# Sequence determinants of a minibinder interface on a glutaredoxin family protein

A phenylalanine exposed on a loop, with an arginine before it and an aspartate after it, dominated the surface studied here. The target was a glutaredoxin family protein from Nitrospirota, a member of a family of small thiol-disulfide oxidoreductases. The binder was an 86-residue minibinder that met this loop with its first helix, its two strands and the loops beside them.

Target sequence: MITITFYAKDGCWFCDMVEETMNGYQEKYGLEITKIDISTDEDLYDLYRFDIPVLEFEDGTTLHGRIKKQDLLAAISRNMKG

Starting binder sequence: SKFLKEALELVKEIARRAKKRAEKGEIYFQEPTYDEEKGKLEPNPIDADSIEETIEIIKEKLSKESHPKVKLLYKLFIEALEEVLQ

Predicted starting complex, target first:
Amino acid sequence: MITITFYAKDGCWFCDMVEETMNGYQEKYGLEITKIDISTDEDLYDLYRFDIPVLEFEDGTTLHGRIKKQDLLAAISRNMKG
Amino acid sequence: SKFLKEALELVKEIARRAKKRAEKGEIYFQEPTYDEEKGKLEPNPIDADSIEETIEIIKEKLSKESHPKVKLLYKLFIEALEEVLQ
């Protein structure tokens, strides 16, 4: 079970792309994805509007922007404790 | 005007971030967008691999744009990007 917090907004096509990639790995790696729409909270919007998509893992690792498949898989691997 | 001030702030911040990202080899670039119905200026990702490619895409968008505020926004953005390339 790997928990990922996913900060995104509508109209962000990099957000759509990484979401599709994560969904493709969800069953294989046991991903639990919490998607947060930053447009619903002014503080979140100010914090992330230049960086979305932002993925935050339990170990504190973050990925942002144009997230490559290999970087996503590496972050997943680190959070498997293996 | 209020639009001009906000547009300048946005394009300069996008350009500053683009320069830092390019220096680190990070391929993540953005464009300014204007939603007239909401009166909102915001950054959005652009499908470009460099500052130079971002400029070329925005120049093409500018050549097809008819909305005066969006045309101004694109002109300001091109200038901001060209400045950070120096």

The phenylalanine is target F50. In the starting model, binder L10, E13, I14 and R17 packed against it from helix 1, while R17 and R21 formed salt bridges with target D51. Binder Y28, in a loop, lay against target F14, D51, H64 and G65. Strand 2 and the loop after it carried E42, N44, D47 and D49 towards the charged target residues K9 and R66.

The structures and the binding outcomes below were all computed from predicted interfaces; none has been measured. Each trial was compared with the parent sequence, meaning the best design up to that point.

## 1. Trial 1: R21->Y

For binding to the target, R21->Y was predicted to be harmful, and the parent sequence was retained. In helix 1, R21 had hydrogen-bonded to the backbone of target F50 and formed a salt bridge with target D51. Y21 made only slight contact with F50, D51 and H64. The likely reason is the lost positive charge, which tyrosine could not replace opposite an aspartate.

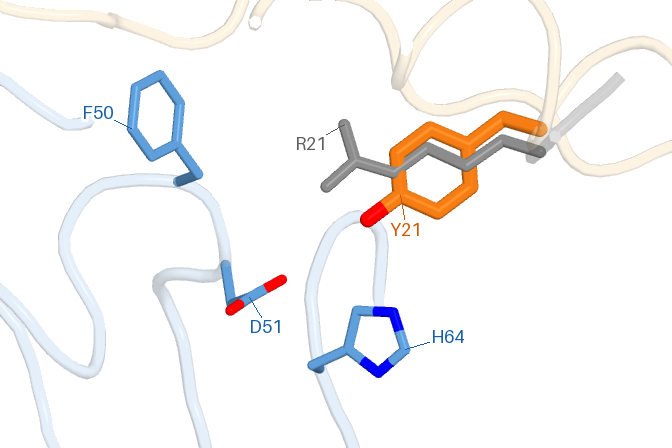
Close-up of R21->Y, with the old side chain in gray, the new one in orange and target residues F50, D51 and H64 in blue. These views use one predicted model apiece and draw its polar contacts as dashes; a bond that most other predictions lack is treated as absent in the text.

## 2. Trial 2: Y28->G + D49->N

The pair Y28->G + D49->N was predicted to be a large loss for binding, so the parent sequence stood. Y28 had packed on target F14, D51, H64 and G65 and hydrogen-bonded to the backbone of I52, while D49 had formed a salt bridge with target R66. The double mutant had no reliable modelled placement, so its new contacts could not be described. Glycine removed the whole aromatic side chain and asparagine removed a negative charge; either loss may have contributed, and the trial could not separate them.

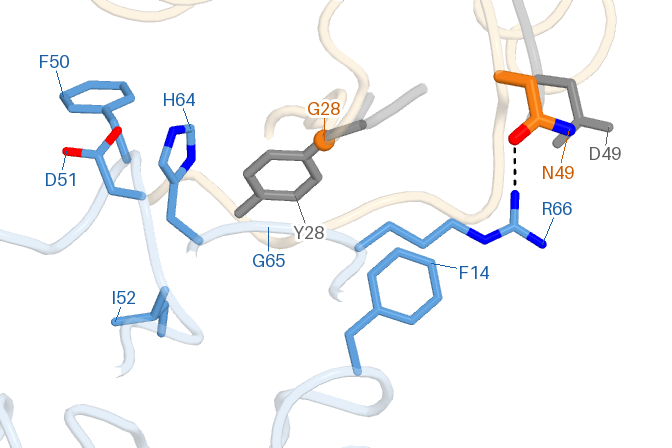
Close-up of Y28->G + D49->N beside target residues F14, F50, D51, I52, H64, G65 and R66.

## 3. Trial 3: R17->P

The R17->P variant's predicted binding to the target underperformed that of the parent sequence, which was kept. R17 sat in helix 1, where it packed on target F50 and paired with the acidic D51. No dependable pose was obtained for the variant. Proline is poorly tolerated within helices, so a disturbed helix may explain the result, alongside the lost charge.

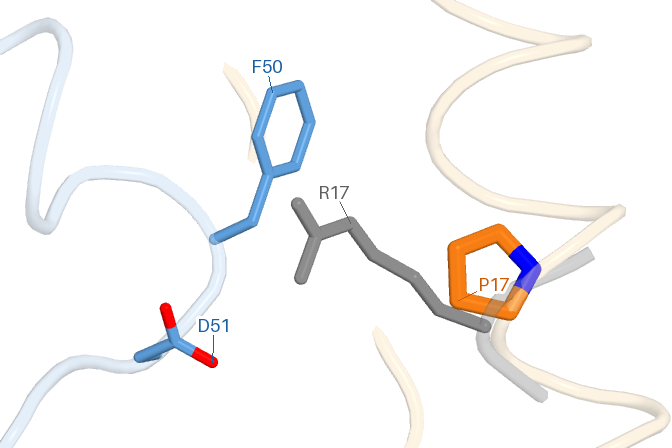
Close-up of R17->P beside target residues F50 and D51.

## 4. Trial 4: L10->Y + Y28->H

Relative to the parent sequence, L10->Y + Y28->H probably bound much worse, according to the predictions, and was not carried forward. L10 had offered a nonpolar helix side chain to target F50, and Y28 had covered F14, D51, H64 and G65 from its loop. The model could not place the double mutant with confidence. Tyrosine is bulkier than leucine and histidine is more polar than tyrosine, but nothing here showed which change mattered more.

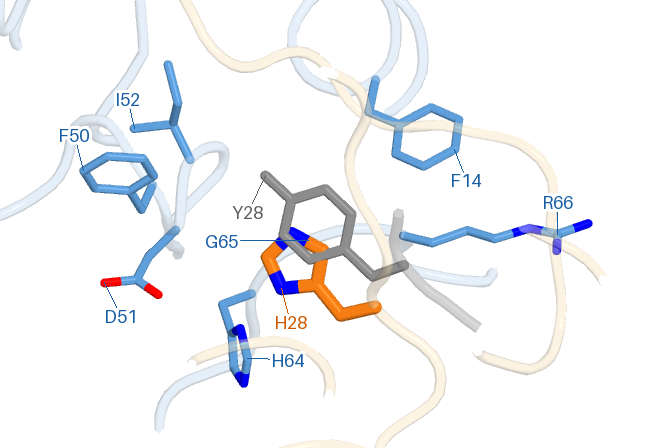
Close-up of Y28->H, one of the two mutations in this trial, beside target residues F14, F50, D51, I52, H64, G65 and R66.

## 5. Trial 5: I27->L + P43->K

With I27->L + P43->K, the binder was predicted to rank far below the parent sequence, which therefore remained in place. I27, in a loop, had packed on target R66; P43, in strand 2, had packed on target R49 and F50. The interface of the variant was not resolved reliably. A lysine at position 43 would place positive charge near R49, a plausible source of repulsion, although the contribution of I27->L was not isolated.

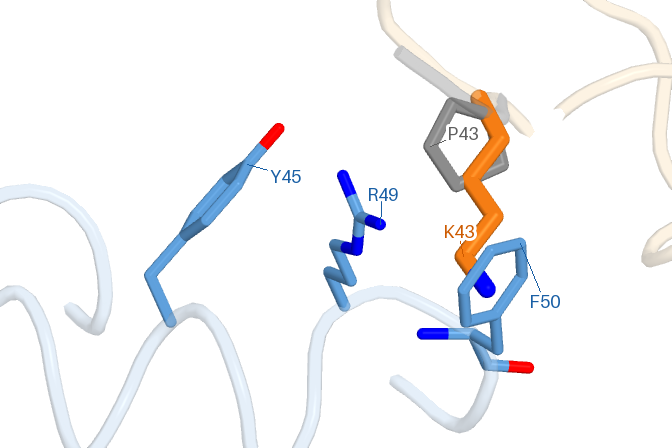
Close-up of P43->K, laid onto the pose of the earlier design, beside target residues Y45, R49 and F50.

## 6. Trial 6: E13->Q

Introducing E13->Q into the binder left its predicted affinity for the target essentially unchanged, and the parent sequence was kept. E13 had packed on target F50 from helix 1, and Q13 did the same. The two side chains are similar in size, and the model showed no charged partner for E13, which may be why losing its charge cost little.

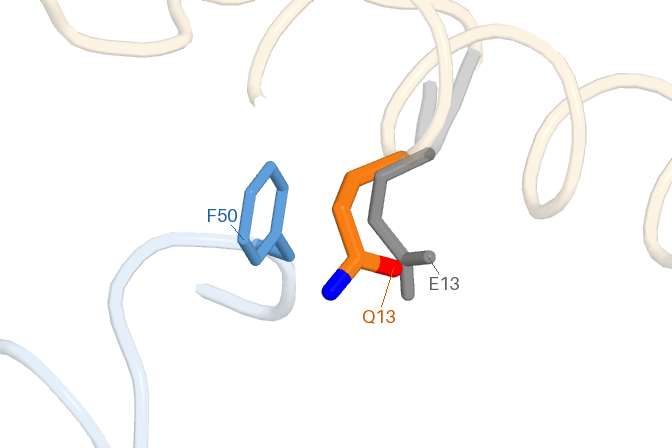
Close-up of E13->Q beside target residue F50.

## 7. Trial 7: I14->V

For binding to the target, I14->V was predicted to be inconsequential; the parent sequence was not replaced. I14 had packed on target F50 from helix 1, and V14 preserved that contact. Valine is slightly smaller but equally nonpolar, which probably sufficed against the phenylalanine.

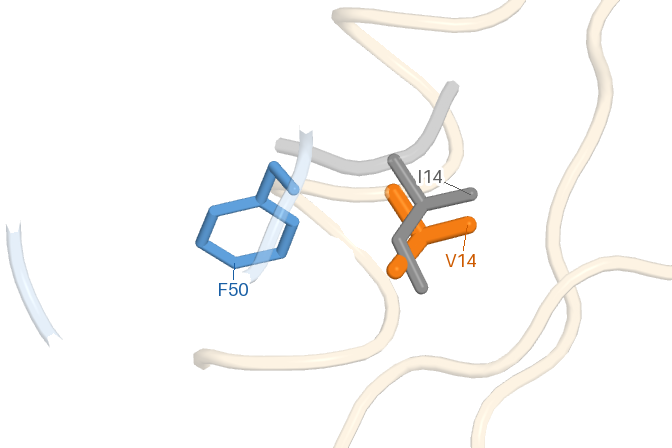
Close-up of I14->V beside target residue F50.

## 8. Trial 8: K40->F + E42->F

The pair K40->F + E42->F was predicted to be a large loss for binding, and the parent sequence was retained. Both residues lay in strand 2. K40 had packed on target Y45, while E42 had formed a salt bridge with target K9 and a hydrogen bond to Y45. No trustworthy pose emerged for the variant. Phenylalanine could not balance the charge of K9, which may account for part of the loss, but the two mutations were not tested apart.

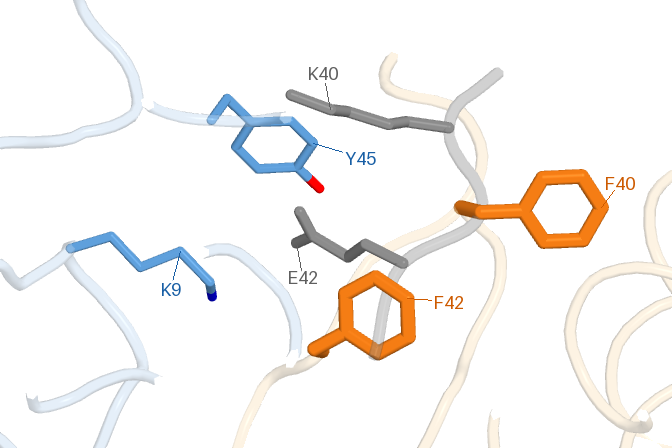
Close-up of K40->F + E42->F, laid onto the pose of the earlier design, beside target residues K9 and Y45.

## 9. Trial 9: L10->P

The L10->P variant's predicted binding to the target fell far short of the parent sequence, which stayed in use. L10 had packed on target F50 from helix 1. The variant could not be placed confidently, so the fate of that contact was unknown. Proline's poor fit within a helix is the likeliest explanation.

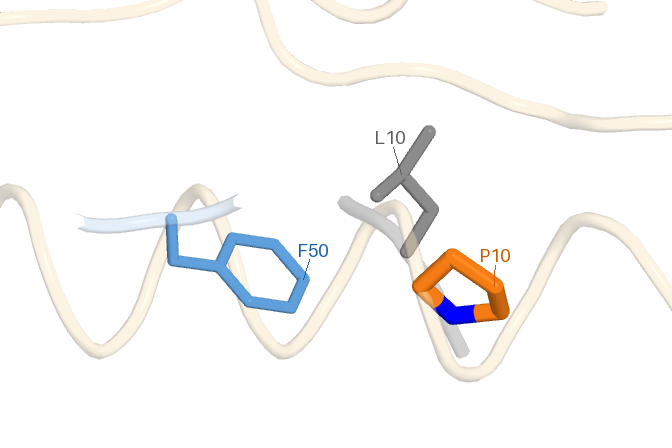
Close-up of L10->P beside target residue F50.

## 10. Trial 10: Y28->N

Relative to the parent sequence, Y28->N probably bound worse, by prediction, and was set aside. N28 packed on target H64 and G65 and hydrogen-bonded to H64, but the contacts of Y28 with F14 and D51 and its hydrogen bond to the backbone of I52 were gone. Binder E26 also lost its hydrogen bond to H64, while D47 gained packing on F14. Asparagine is smaller and not aromatic, so it probably covered too little of the target surface.

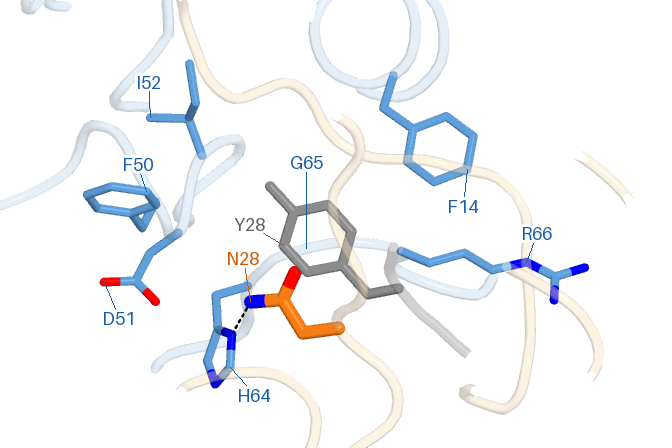
Close-up of Y28->N beside target residues F14, F50, D51, I52, H64, G65 and R66.

## 11. Trial 11: Q30->N

With Q30->N, the binder was predicted to rank above the parent sequence, and the mutation was carried forward. Q30, in strand 1, had packed on target F50 and hydrogen-bonded to its backbone; the shorter N30 made only marginal contact with it. Binder Y28 now hydrogen-bonded to the backbone of F50. That new bond may have compensated for the lost one, but the contacts alone do not clearly explain a net gain.

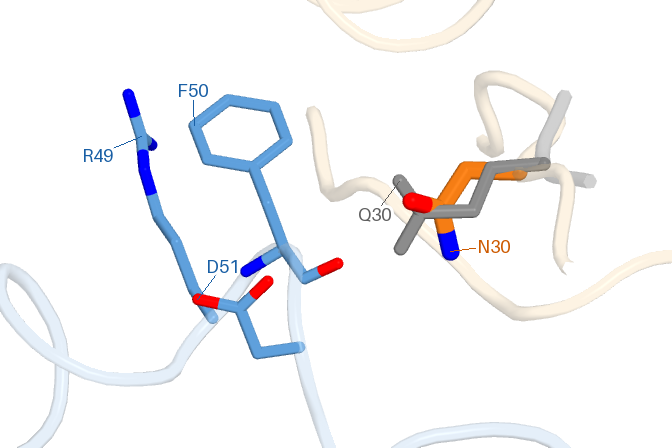
Close-up of Q30->N beside target residues R49, F50 and D51.

## 12. Trial 12: L41->Q + D47->N

Introducing L41->Q + D47->N into the binder greatly decreased its predicted affinity for the target, so the parent sequence, now carrying N30, was kept. L41, in strand 2, had made only minor contact with target Y45. D47, in the following loop, had packed on target W13 and formed a salt bridge with R66. The variant lacked a credible pose. The loss of negative charge opposite R66 could have contributed, as could a polar residue in place of L41.

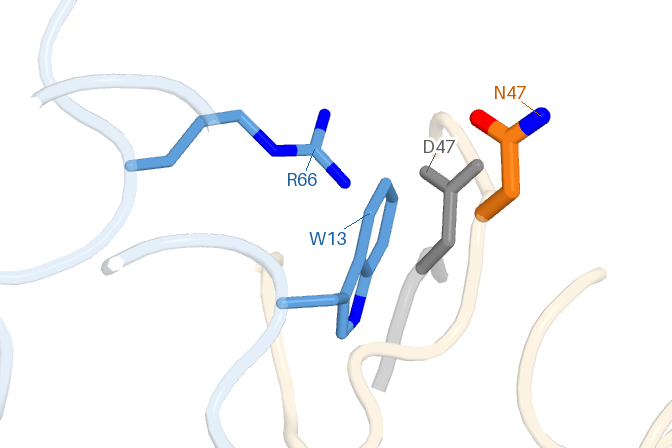
Close-up of D47->N, laid onto the pose of the earlier design, beside target residues W13 and R66.

## 13. Trial 13: D47->T

For binding to the target, D47->T was predicted to be inconsequential, and the parent sequence was unchanged. T47 lost the salt bridge with target R66 and made only light contact with W13, F14 and R66. The hydrogen bond from Y28 to the backbone of F50 also disappeared. The contacts do not explain why these losses carried no visible cost, but they suggest that the charge of D47 was not essential by itself.

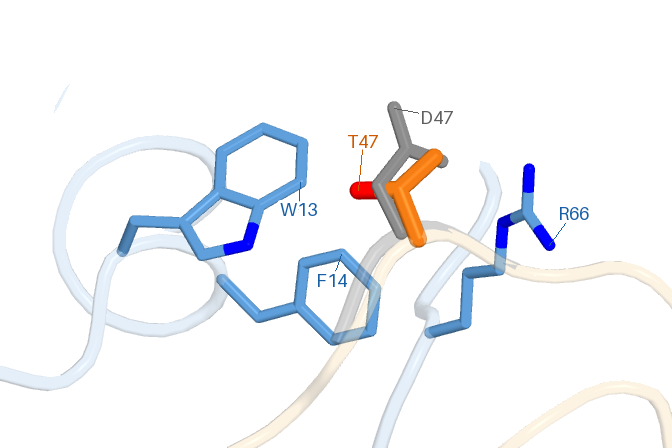
Close-up of D47->T beside target residues W13, F14 and R66.

## 14. Trial 14: E42->D

The mutation E42->D was predicted to be a gain for binding, and it joined N30 in the parent sequence. D42 kept the hydrogen bond to target Y45 and packed on it, but exchanged the salt bridge with K9 for one with R49. Elsewhere, the backbone of I27 hydrogen-bonded to target R66, and N44 added a hydrogen bond to the backbone of G11. Aspartate is shorter than glutamate yet keeps the negative charge, which probably suited this basic part of the target.

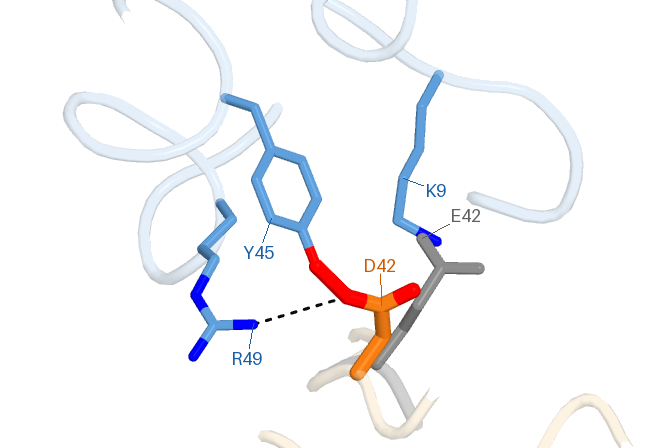
Close-up of E42->D beside target residues K9, Y45 and R49.

## 15. Trial 15: N44->S

The N44->S variant's predicted binding to the target underperformed that of the parent sequence, which was retained. N44, in strand 2, had hydrogen-bonded to target K9 and to the backbone of G11. S44 kept only the bond to G11. Serine is smaller than asparagine, which may be why contact with K9 was lost.

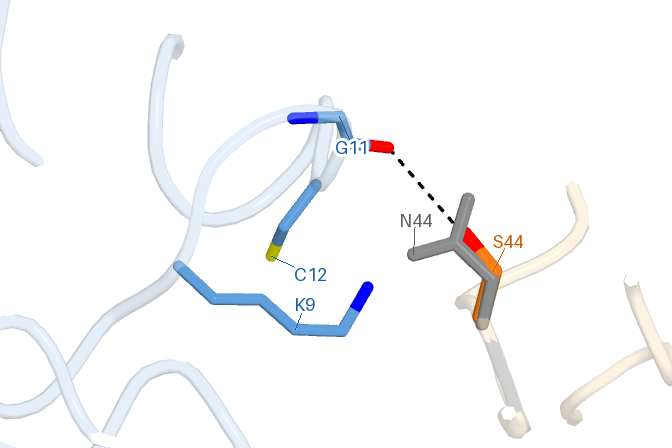
Close-up of N44->S beside target residues K9, G11 and C12.

## 16. Trial 16: Y28->I

Relative to the parent sequence, Y28->I probably bound much worse, according to the predictions, and was not adopted. I28 packed only on target H64, losing F14, D51 and G65 as well as the hydrogen bonds to the backbones of F50 and I52. Three other binder contacts vanished: R17 with D51, E26 with H64, and the backbone of I27 with R66. Isoleucine is nonpolar but not aromatic, so greasiness alone was apparently not enough here.

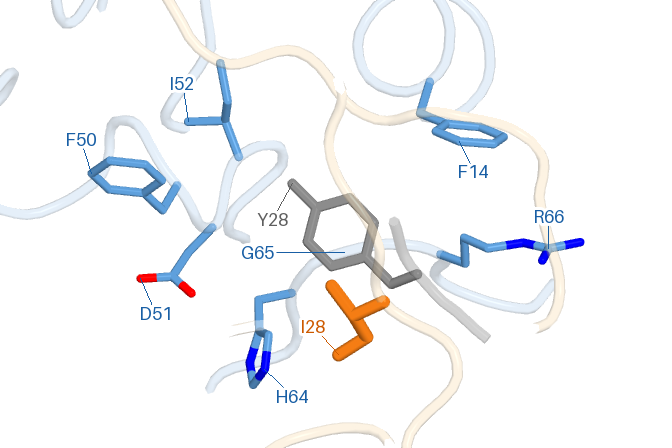
Close-up of Y28->I beside target residues F14, F50, D51, I52, H64, G65 and R66.

## 17. Trial 17: R21->F

With R21->F, the binder was predicted to rank below the parent sequence, which again remained. F21 packed on target H64 but lost the salt bridge with D51 and the hydrogen bond to the backbone of F50. The backbone bond from I27 to R66 and the packing of D47 on W13 were also lost. As with tyrosine at this position, an uncharged aromatic side chain probably could not replace arginine beside D51.

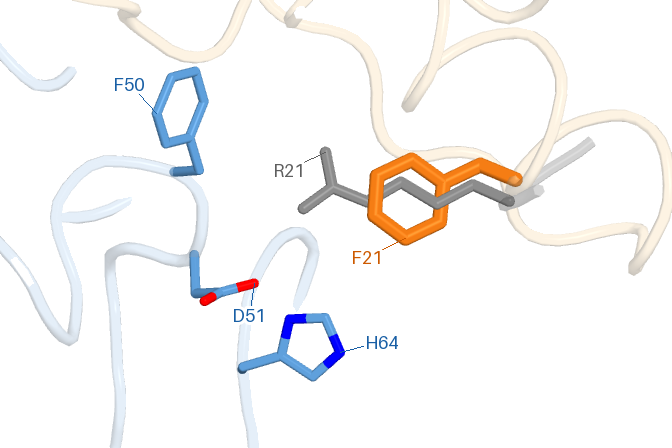
Close-up of R21->F beside target residues F50, D51 and H64.

## 18. Trial 18: Y28->F + P43->V

Introducing Y28->F + P43->V into the binder increased its predicted affinity for the target, and both mutations were carried forward. F28 still packed on target F14, D51, H64 and G65, although the hydrogen bonds of Y28 were lost. V43 still packed on R49 and F50, and its backbone gained a hydrogen bond to K9. D42 exchanged its salt bridge with R49 for one with K9; N44 now packed on G11 but lost the hydrogen bond to its backbone; and R17 lost its salt bridge with D51. Retaining an aromatic ring at 28 and a nonpolar side chain at 43 probably helped, but the gain could not be assigned to either mutation.

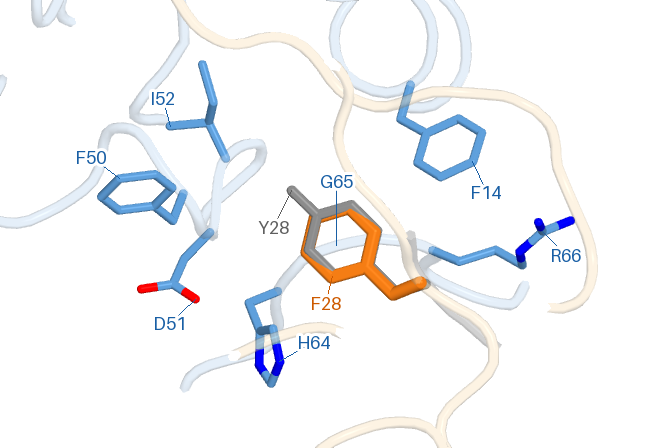
Close-up of Y28->F, one of the two mutations in this trial, beside target residues F14, F50, D51, I52, H64, G65 and R66.

## 19. The final design and what the target favored

The design from trial 18 was the best overall. It carried Y28->F, Q30->N, E42->D and P43->V, and was predicted to bind far better than the starting design.

Final binder sequence: SKFLKEALELVKEIARRAKKRAEKGEIFFNEPTYDEEKGKLDVNPIDADSIEETIEIIKEKLSKESHPKVKLLYKLFIEALEEVLQ

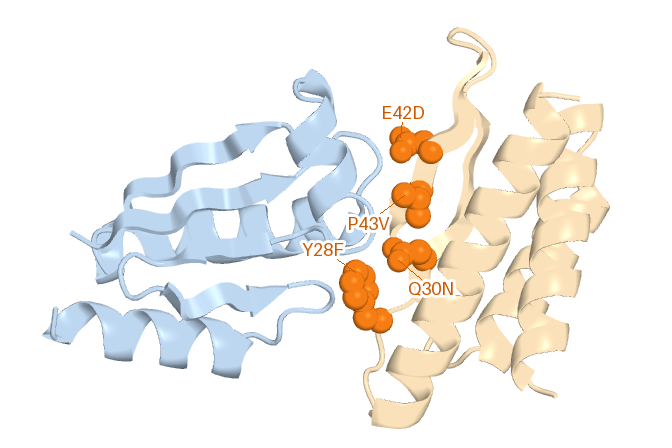
The whole final complex, with the target in pale blue, the binder in pale orange and the side chains that differ from the start shown as orange spheres.

The predictions favored a nonpolar face on helix 1 against target F50. Leucine served at position 10, where proline was strongly disfavored, and isoleucine or valine served equally at 14. Position 13 tolerated glutamate or glutamine. Arginine was favored at 21, beside D51, over either aromatic tried. At 17, proline was disfavored, but the salt bridge to D51 was evidently dispensable, since the final design lacked it.

Position 28 called for an aromatic side chain spanning F14, D51, H64 and G65. Asparagine and isoleucine both fared worse there, and phenylalanine was accepted in a winning pair, so the tyrosine hydroxyl did not appear essential. At 30, asparagine was preferred to glutamine for reasons the contacts left unclear.

On strand 2, the predictions favored a short acidic residue at 42, near K9, Y45 and R49, and asparagine rather than serine at 44, near K9 and G11. Valine at 43 was compatible with the best result, while lysine there appeared in a strongly disfavored pair. The acids at 47 and 49 faced R66, yet threonine at 47 was neutral and asparagine at 49 was tried only alongside Y28->G, so the need for either charge remained unsettled. Overall, the predictions advised against proline in helix 1, loss of the aromatic ring at 28 and loss of the positive charge at 21.